# Mutating an antibody Fv against an archaeal DUF2250 protein

The target is a DUF2250 domain-containing protein from a Thermoprotei archaeon.

Target sequence: MAKLSTTEKLLLYTVSLFKKGVDEESLEKFLARLRKRGIITNEIDLLDINGTYVMGPKTLNAIKKLVERGLLAYGYVTANYIKPFTKILVLSKKGKIYLKKIENTISEEKRKTILSVFEEFFGTHSE

Starting Fv, numbered sequentially along each chain: VH: EVQLQESGPGLVKPSETLSLTCTVSGFSDEYLQTSWVRQPPGKGLEWLGVMGVYIGAKYNSVFKSRLTISKDNSKNQVSLKLSSVTAADTAVYYCARMDIADGKFGYWGQGTLVTVSS VL: DIVLTQSPDSLAVSLGERATINCRASESVEYDDIVQLHWFQQKPGQPPKLLIYRASNRASGIPDRFSGSGSRTDFTLTISSLQAEDVAVYYCHQKRRLIGTFGGGTKVEIK

A model of the two together, with the target as the first chain:
């Protein structure tokens, strides 16, 4: 069984919290808050462009690999919320099964912080 | 349409445990945080606690020693237990669901009066 | 837990006049640059209704006469032109880091 990198494990876990999927901008904002707490500084690269964080090459490549392995998938939502089409990243059924096998390999401290940040700043309703 | 309904006994004897259940219907958003708030007659709102989606319950420090909030996702229910009640615990009890992030949306139950009396 | 102190406890205002309600927090209600201070309106026999979220944003369906302002520890709810249906008790509420508290409430009446 091919093993996930630490970056890939963290991304898989993080995306799993968004039960209806997550768009690129929302994921970048979430990762920036995690980085502010110092728990993903080496695993996730973010670029600061005029006060806006965007995912760097290491993070984008990790997402690409997760999608290629079928653990994450892209989807699209219609404009009845915000925009004509918004690309979202979703945890697949295969991804859910795989995550349950490896989530305990992510340190308890990191998992608790990721969950706390999600509970404090993000919800299942977004505009 | 999301609806919240509080249920439980309307009368509780002193020193016993007050037990309430909040049932959520309408199945649009099973992943919102659920809060318990009470209001003694003629008085203001008192925040009791919240049940998180991914984390456990958080409590008002005044009530923490007597208060337990739990959930049963299979029944879409969040429960409140308050032990060792006195007349001071007589109040209308509300459950409420809000967005996790900022409280932008609010769904409140109608509330249920619980009277603590012999 | 963060203590919220509202003033005044009650307020009588003539129809069409401005009502101002203050809420002071015992410590900052800002966390990670997000203000976690909200305002609720409660009429007799009803559950509270969300009025203003994150200090200054009107909830859906709330008229323009309601506005909120403030930062860190000092917050204000303003009703620019009081109407009869605005007679209610108003509460500030914070939930910084998920631990919520309410202010003591401000009863608004017509003078």
């Amino acid at each position: 069984m091919a093993k996930l990198s630490t970056t890939e494990k963290l991304l898989l876990y993080t995306v799993s919290l968004f039960k209806k999927g997550v768009d690129e901008e929302s994921l970048e904002k979430f990762l920036a808050r995690l980085r502010k707490r110092g728990i993903i500084t080496n695993e996730i690269d973010l670029l600061d462009i005029n006060g806006t964080y965007v995912m760097g090459p290491k993070t984008l490549n990790a997402i690409k690999k997760l999608v290629e392995r079928g653990l994450l998938a892209y989807g699209y939502v219609t404009a009845n919320y915000i925009k004509p089409f918004t690309k979202i990243l979703v945890l697949s059924k295969k991804g859910k099964i795989y995550l349950k096998k490896i989530e305990n390999t992510i340190s308890e401290e990191k998992r608790k912080t990721i969950l706390s940040v999600f509970e404090e700043f993000f919800g299942t309703h977004s505009e | 349409e999301v609806q919240l309904q509080e249920s439980g006994p309307g009368l509780v004897k002193p020193s016993e445990t007050l037990s309430l259940t909040c049932t959520v219907s309408g199945f649009s958003d099973e992943y919102l945080q659920t809060s318990w708030v009470r209001q003694p007659p003629g008085k203001g709102l008192e925040w009791l606690g919240v049940m998180g989606v991914y984390i456990g319950a958080k409590y008002n420090s005044v009530f923490k020693s007597r208060l337990t909030i739990s959930k049963d996702n299979s029944k879409n229910q969040v429960s409140l237990k308050l032990s060792s009640v006195t007349a001071a615990d007589t109040a209308v009890y509300y459950c409420a669901r809000m967005d996790i992030a900022d409280g932008k949306f609010g769904y409140w139950g109608q509330g249920t009066l619980v009277t603590v009396s012999s | 837990d963060i203590v919220l102190t509202q003033s005044p406890d009650s307020l009588a205002v003539s129809l069409g006049e401005r009502a101002t309600i203050n809420c002071r927090a015992s410590e900052s209600v800002e966390y990670d640059d997000i203000v976690q201070l909200h305002w609720f309106q409660q009429k007799p026999g009803q559950p509270p209704k969300l009025l203003i979220y994150r200090a200054s944003n009107r909830a859906s369906g709330i008229p323009d006469r309601f506005s909120g302002s403030g930062s860190r520890t000092d917050f204000t709810l303003t009703i620019s032109s009081l109407q009869a249906e605005d007679v209610a008790v108003y509460y500030c509420h914070q939930k910084r880091r998920l631990i919520g508290t309410f202010g003591g409430g401000t009863k608004v009446e017509i003078k």

All structures and binding effects described here were computed, and none was measured.

## 1. VH L32I/VL R97Y

VH Leu32 had no lasting target contact, while VL Arg97 formed a salt bridge with target Glu120. Predicted binding was reduced, so the starting Fv remained the working design. Tyr97 still lay against Glu120, but the pose shifted and VL Tyr31 lost its hydrogen bond to target Arg37. Losing the charge pair may have contributed, although L32I was not tested separately.

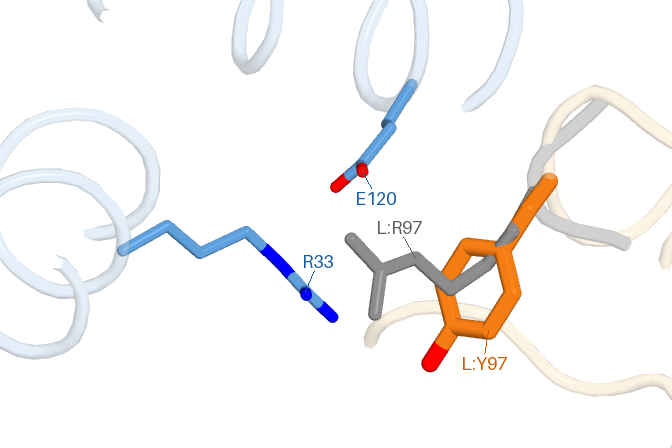
VL R97Y with target Arg33 and Glu120, showing the old side chain in gray, the new one in orange and target residues in blue. Each close-up shows one of several predicted models, with close polar atoms joined by dashes; the description keeps to bonds found in a majority of the models.

## 2. VH Y31L/VL Y31L

VH Tyr31 rested against target Lys19, and VL Tyr31 touched target Phe121 and hydrogen-bonded to Arg37. Predicted binding was essentially unchanged, and the mutant was not kept. The leucines preserved the Lys19 and Phe121 contacts, and VL Leu31 also reached Glu120. Hydrophobic packing may have offset the loss of the hydrogen bond and of VL Asp32's salt bridges to target Arg33 and Lys36.

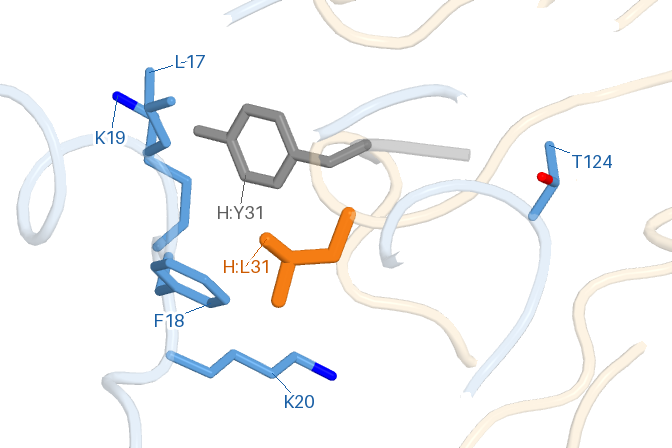
VH Y31L beside target Leu17, Phe18, Lys19 and Lys20.

## 3. VL Y31I/R97S

These mutations replaced the VL tyrosine touching target Arg37 and Phe121 and the arginine paired with Glu120. Computed binding went down sharply, and the Fv could not be placed reliably. Serine is short and uncharged, and isoleucine lacks a hydroxyl, so two neighboring attachments may have weakened together.

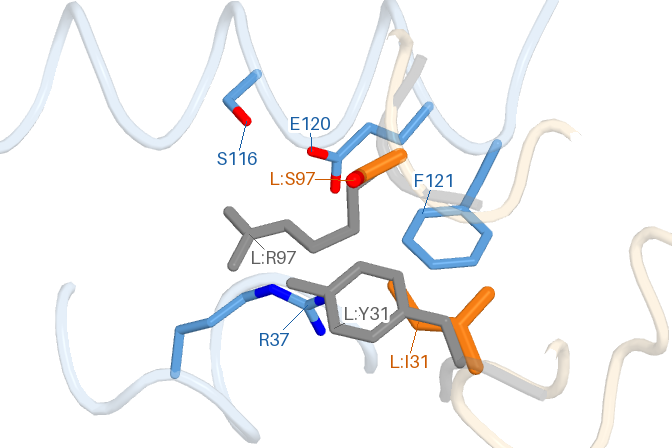
VL Y31I/R97S with target Arg37, Ser116, Glu120 and Phe121.

## 4. VH L32Y/I55L

VH Leu32 made no persistent contact, whereas Ile55, in CDR-H2, sat against target Leu115 and Glu119. Predicted binding improved, and this mutant became the working design.

Leu55 kept both contacts, reached target Ser116 and added a backbone hydrogen bond to Glu119. Leucine branches farther from the backbone than isoleucine, which may suit this helical surface. Tyr32 made no lasting contact, though an indirect contribution remained possible. VL Arg97 traded its salt bridge for a backbone hydrogen bond to Glu120, suggesting that the charge pair was not indispensable.

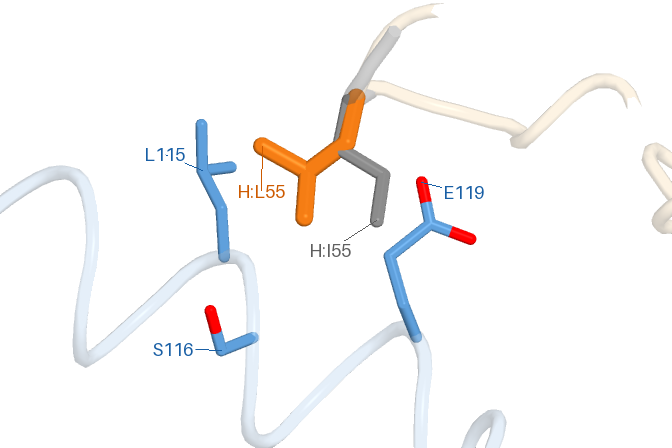
VH I55L against target Leu115, Ser116 and Glu119.

## 5. VH Y54G/G103E

VH Tyr54 nestled among target Leu17, Lys19, Leu115 and Phe118, hydrogen-bonding to the Leu17 backbone and, through its own backbone, to Glu119. VH Gly103 had no regular partner. The predicted effect was strongly negative, with no dependable model of the complex. Glycine would leave the ring's site empty, although Glu103 may also have interfered.

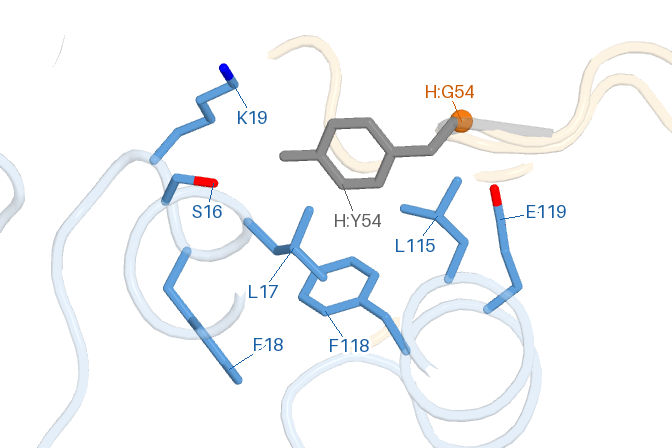
VH Y54G with target Leu17, Lys19, Leu115, Phe118 and Glu119.

## 6. VH Y54P/K104Y

Proline replaced VH Tyr54 at the target's Leu17/Phe118 patch, and tyrosine replaced VH Lys104, which only grazed target Glu127. Computed binding fell steeply, leaving the pose uncertain. Proline lacks both tyrosine's reach and a backbone NH, so it probably could not reproduce the packing or the hydrogen bonds.

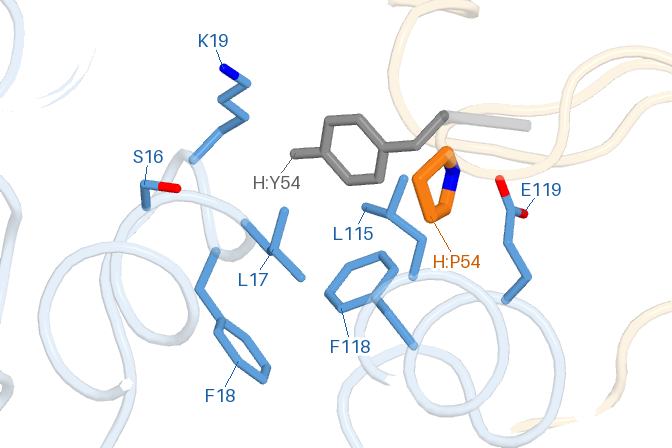
VH Y54P with target Leu17, Lys19, Leu115, Phe118 and Glu119.

## 7. VH E30R/Y54V

VH Glu30 had no stable contact, while Tyr54 spanned target Leu17 and Leu115. Predicted binding was greatly reduced, and no clear binding mode emerged. Valine is hydrophobic but probably too short for this site. Arg30 may also have brought an unfavorable positive charge near target Lys19.

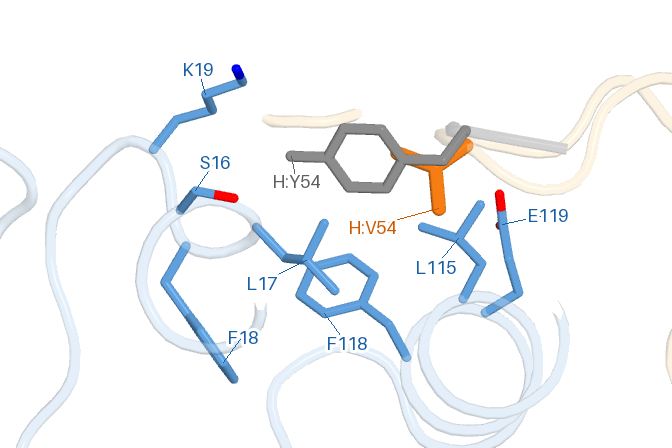
VH Y54V with target Leu17, Lys19, Leu115, Phe118 and Glu119.

## 8. VH E30D/Y31K

This mutant shortened VH Glu30, which lacked a steady partner, and replaced Tyr31, which leaned on target Lys19. The predicted effect was heavily negative, and the model gave no trustworthy placement. Since leucine had been tolerated at VH 31 in mutant 2, repulsion between the two lysines was a plausible cause.

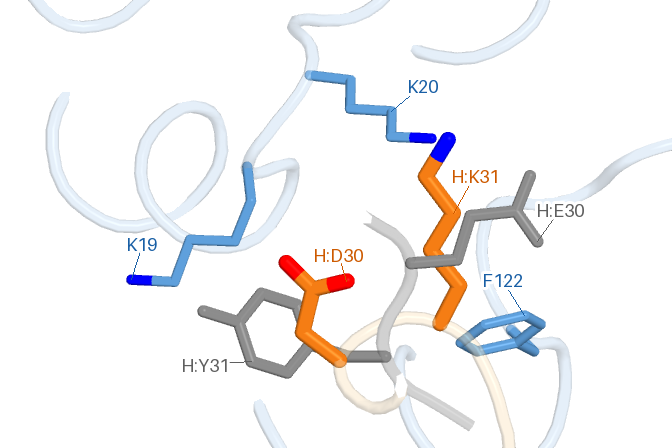
VH E30D/Y31K near target Lys19, Lys20 and Phe122.

## 9. VH Y54V/VL R97N

VH Tyr54 covered the target's Leu17/Phe118 patch, and VL Arg97 hydrogen-bonded through its backbone to target Glu120. Computed binding dropped a long way, and the pose was unresolved. Asparagine could in principle keep a backbone bond, making the missing ring the likelier explanation, though neither mutation was isolated.

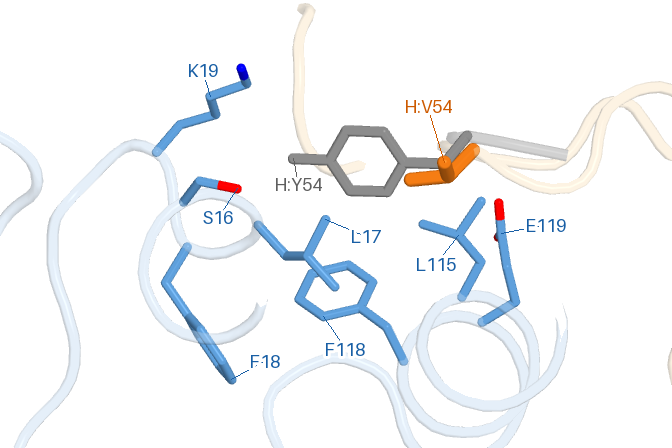
VH Y54V with target Leu17, Lys19, Leu115, Phe118 and Glu119.

## 10. VH A101L/VL K95R

VH Ala101, in CDR-H3, only brushed target Phe121 and Phe122, and VL Lys95 scarcely reached Glu120. Computed binding went up, making this the new working design.

Leu101 settled against target Gly123, whose lack of a side chain leaves room for a bulky neighbor. VH Gln33, Val53 and Asp99 all gained contact with target Phe122, while Arg95 had no lasting partner. Closer packing around Phe122 may explain the gain, but neither mutation could be credited alone.

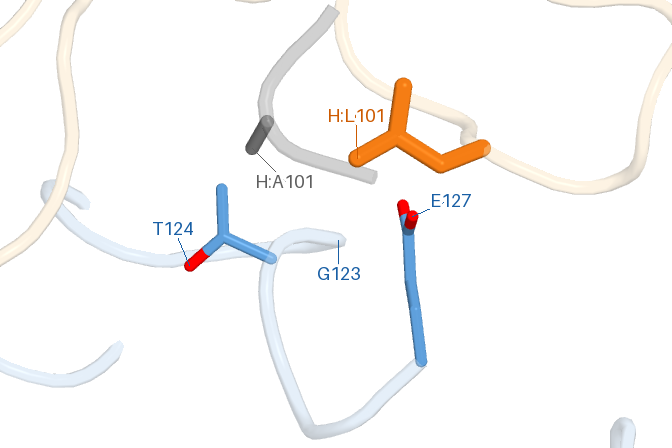
VH A101L beside target Gly123, Thr124 and Glu127.

## 11. VH Y31D/VL Y53H

VH Tyr31 now touched target Phe118 and Phe122 as well as Lys19. VL Tyr53, a framework residue, made only glancing contact with target Glu127. Predicted binding was much reduced, with no credible pose. Aspartate might attract Lys19, but a small charged group is probably a poor partner for two aromatic rings.

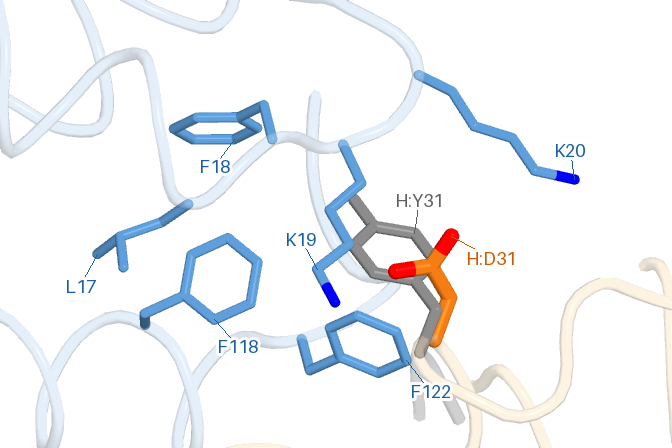
VH Y31D with target Lys19, Phe118 and Phe122.

## 12. VH E30M/VL R97N

In the working design, VH Glu30 formed a salt bridge with target Lys19, and VL Arg97 again formed one with Glu120. The predicted effect was strongly negative, and the Fv's position was uncertain. Both replacements were neutral, so the simultaneous loss of two charge pairs was a likely reason.

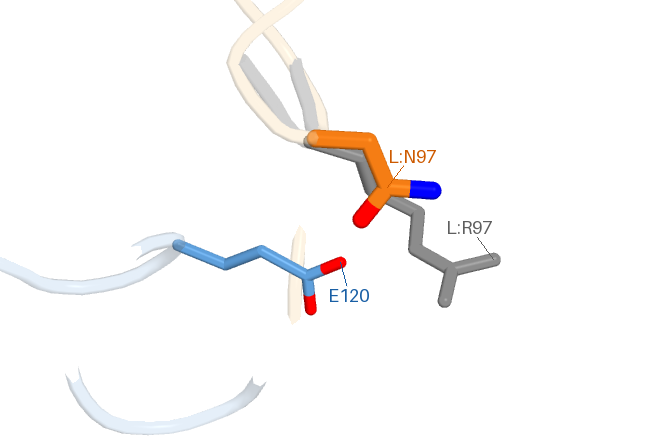
VL R97N beside target Glu120.

## 13. VH Q33N/L55G

VH Gln33 hydrogen-bonded to both the side chain and backbone of target Glu119 and touched Phe122. VH Leu55 lay along target Leu115, Ser116 and Glu119. Computed binding went down markedly, and no reliable complex was obtained. The shorter asparagine may have fallen short of Glu119, while glycine offered no side chain to cover the helix.

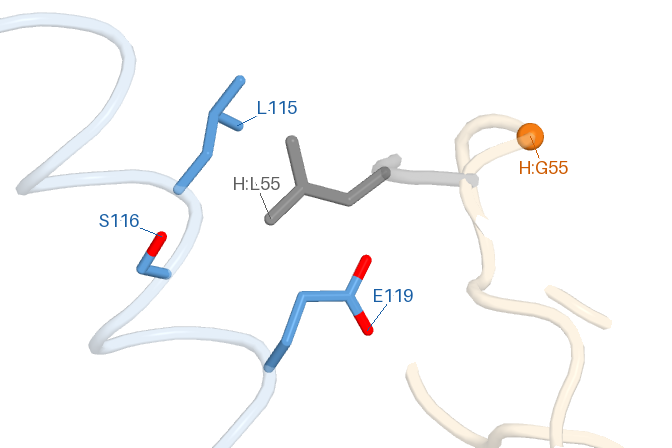
VH L55G with target Leu115, Ser116 and Glu119.

## 14. VH Y54V/L55N

These adjacent VH residues shared target Leu115 and Glu119, with Tyr54 also reaching Leu17, Lys19 and Phe118. Predicted binding was sharply reduced. In a shifted pose, Val54 touched Leu115 and Ser116 and kept its backbone bond to Glu119, but lost the other three partners. Asn55 hydrogen-bonded to Ser116 and Glu119, yet these polar contacts apparently could not replace the lost packing.

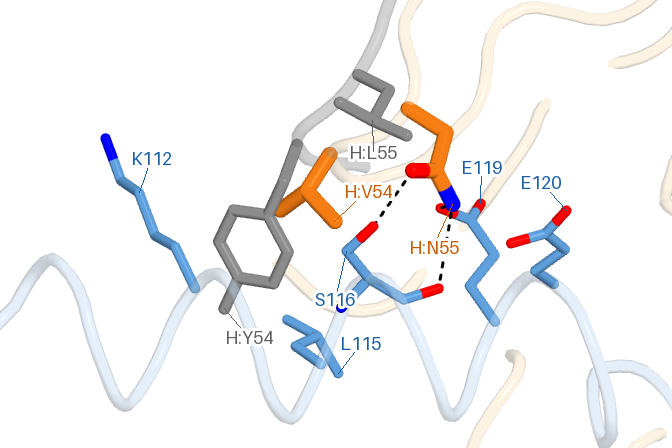
VH Y54V/L55N with target Lys112, Leu115, Ser116, Glu119 and Glu120.

## 15. VH Y54V/VL R97N

The mutations of mutant 9 were applied to the newer working design, where VH Tyr54 still filled the target's Leu17/Phe118 patch and VL Arg97 paired with Glu120. Computed binding again fell steeply. The pose moved, Val54 lay against Leu115 and Ser116, and Asn97 hardly reached Glu120. VH Gln33 also lost target Phe122, suggesting that the disruption spread beyond the mutated sites.

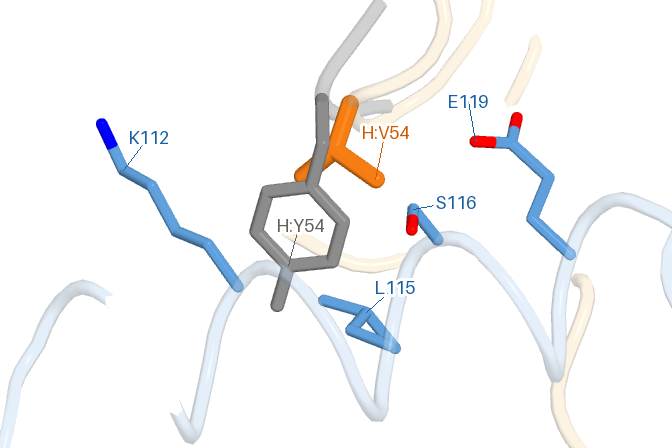
VH Y54V with target Lys112, Leu115, Ser116 and Glu119.

## 16. VL D32E/L98Y

VL Asp32 formed salt bridges with target Arg33, Lys36 and Arg37 and touched Phe121. VL Leu98 rested against target Glu119 and Glu120. The predicted effect was severely negative, with no well-defined pose. Glutamate preserved the charge, so its extra length or the bulk of Tyr98 may have spoiled the fit.

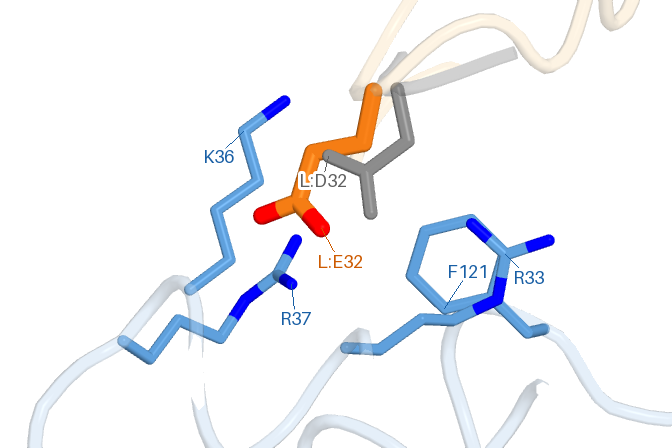
VL D32E with target Arg33, Lys36, Arg37 and Phe121.

## 17. VH G52Y/VL D32G

VH Gly52 lay just within reach of target Glu119, and VL Asp32 engaged the basic cluster of Arg33, Lys36 and Arg37. Predicted binding was greatly reduced. Tyr52 pressed against Glu119, Gly32 had no lasting contact, and the shifted pose separated VH Gln33, Val53 and Asp99 from target Phe122. Lost salt bridges, crowding by the new ring, or both could account for this.

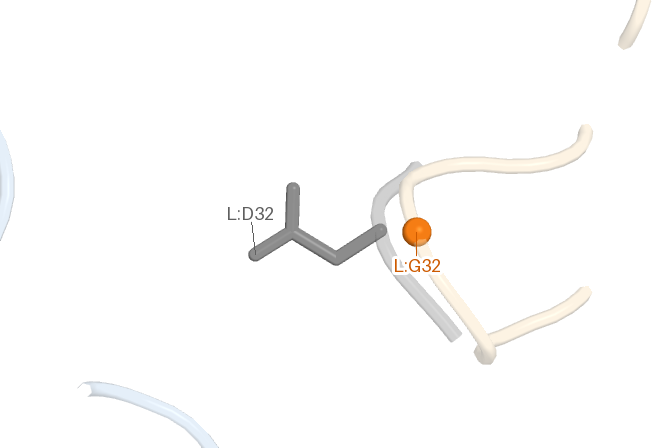
Close-up of VL D32G, with no target residue near enough to be drawn.

## The resulting design and what the target favors

Mutant 10 was the best overall, carrying VH L32Y/I55L/A101L and VL K95R. Its predicted binding was greatly improved over the start, and its interface was modelled with moderate confidence.

Final Fv: VH: EVQLQESGPGLVKPSETLSLTCTVSGFSDEYYQTSWVRQPPGKGLEWLGVMGVYLGAKYNSVFKSRLTISKDNSKNQVSLKLSSVTAADTAVYYCARMDILDGKFGYWGQGTLVTVSS VL: DIVLTQSPDSLAVSLGERATINCRASESVEYDDIVQLHWFQQKPGQPPKLLIYRASNRASGIPDRFSGSGSRTDFTLTISSLQAEDVAVYYCHQRRRLIGTFGGGTKVEIK

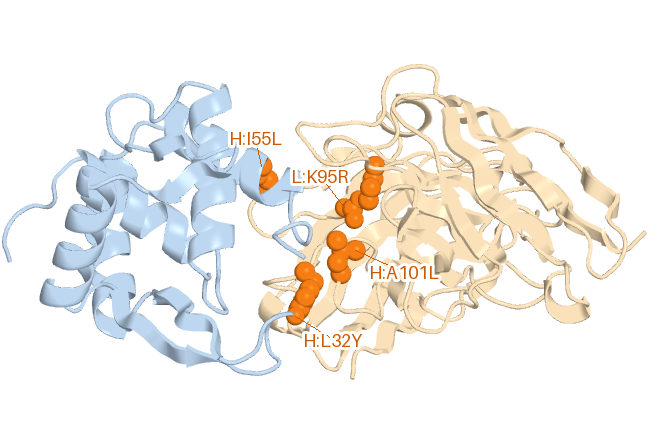
The final complex, with the target in pale blue, the Fv in pale orange and the mutated side chains as orange spheres.

The predictions favored a large aromatic residue at VH 54, reaching target Leu17, Lys19, Leu115 and Phe118. Every mutant with glycine, proline or valine there had much lower computed binding. They also favored leucine at VH 55 along the target helix, with Gln33 and the CDR-H2 backbone hydrogen-bonding to Glu119. Uncharged bulk suited VH 31, Tyr31 and Tyr32 both touched target Phe122 in the final model, and Leu101 covered Gly123.

Complementary charges surrounded this packing: VH Glu30 faced target Lys19, VL Asp32 faced Arg33, Lys36 and Arg37, and VL Arg97 faced Glu120. The predictions argued against shrinking VH 33, 54 or 55, charging VH 31, or replacing VL Asp32 or Arg97. Because every mutant carried two mutations, these preferences remain inferences about individual positions.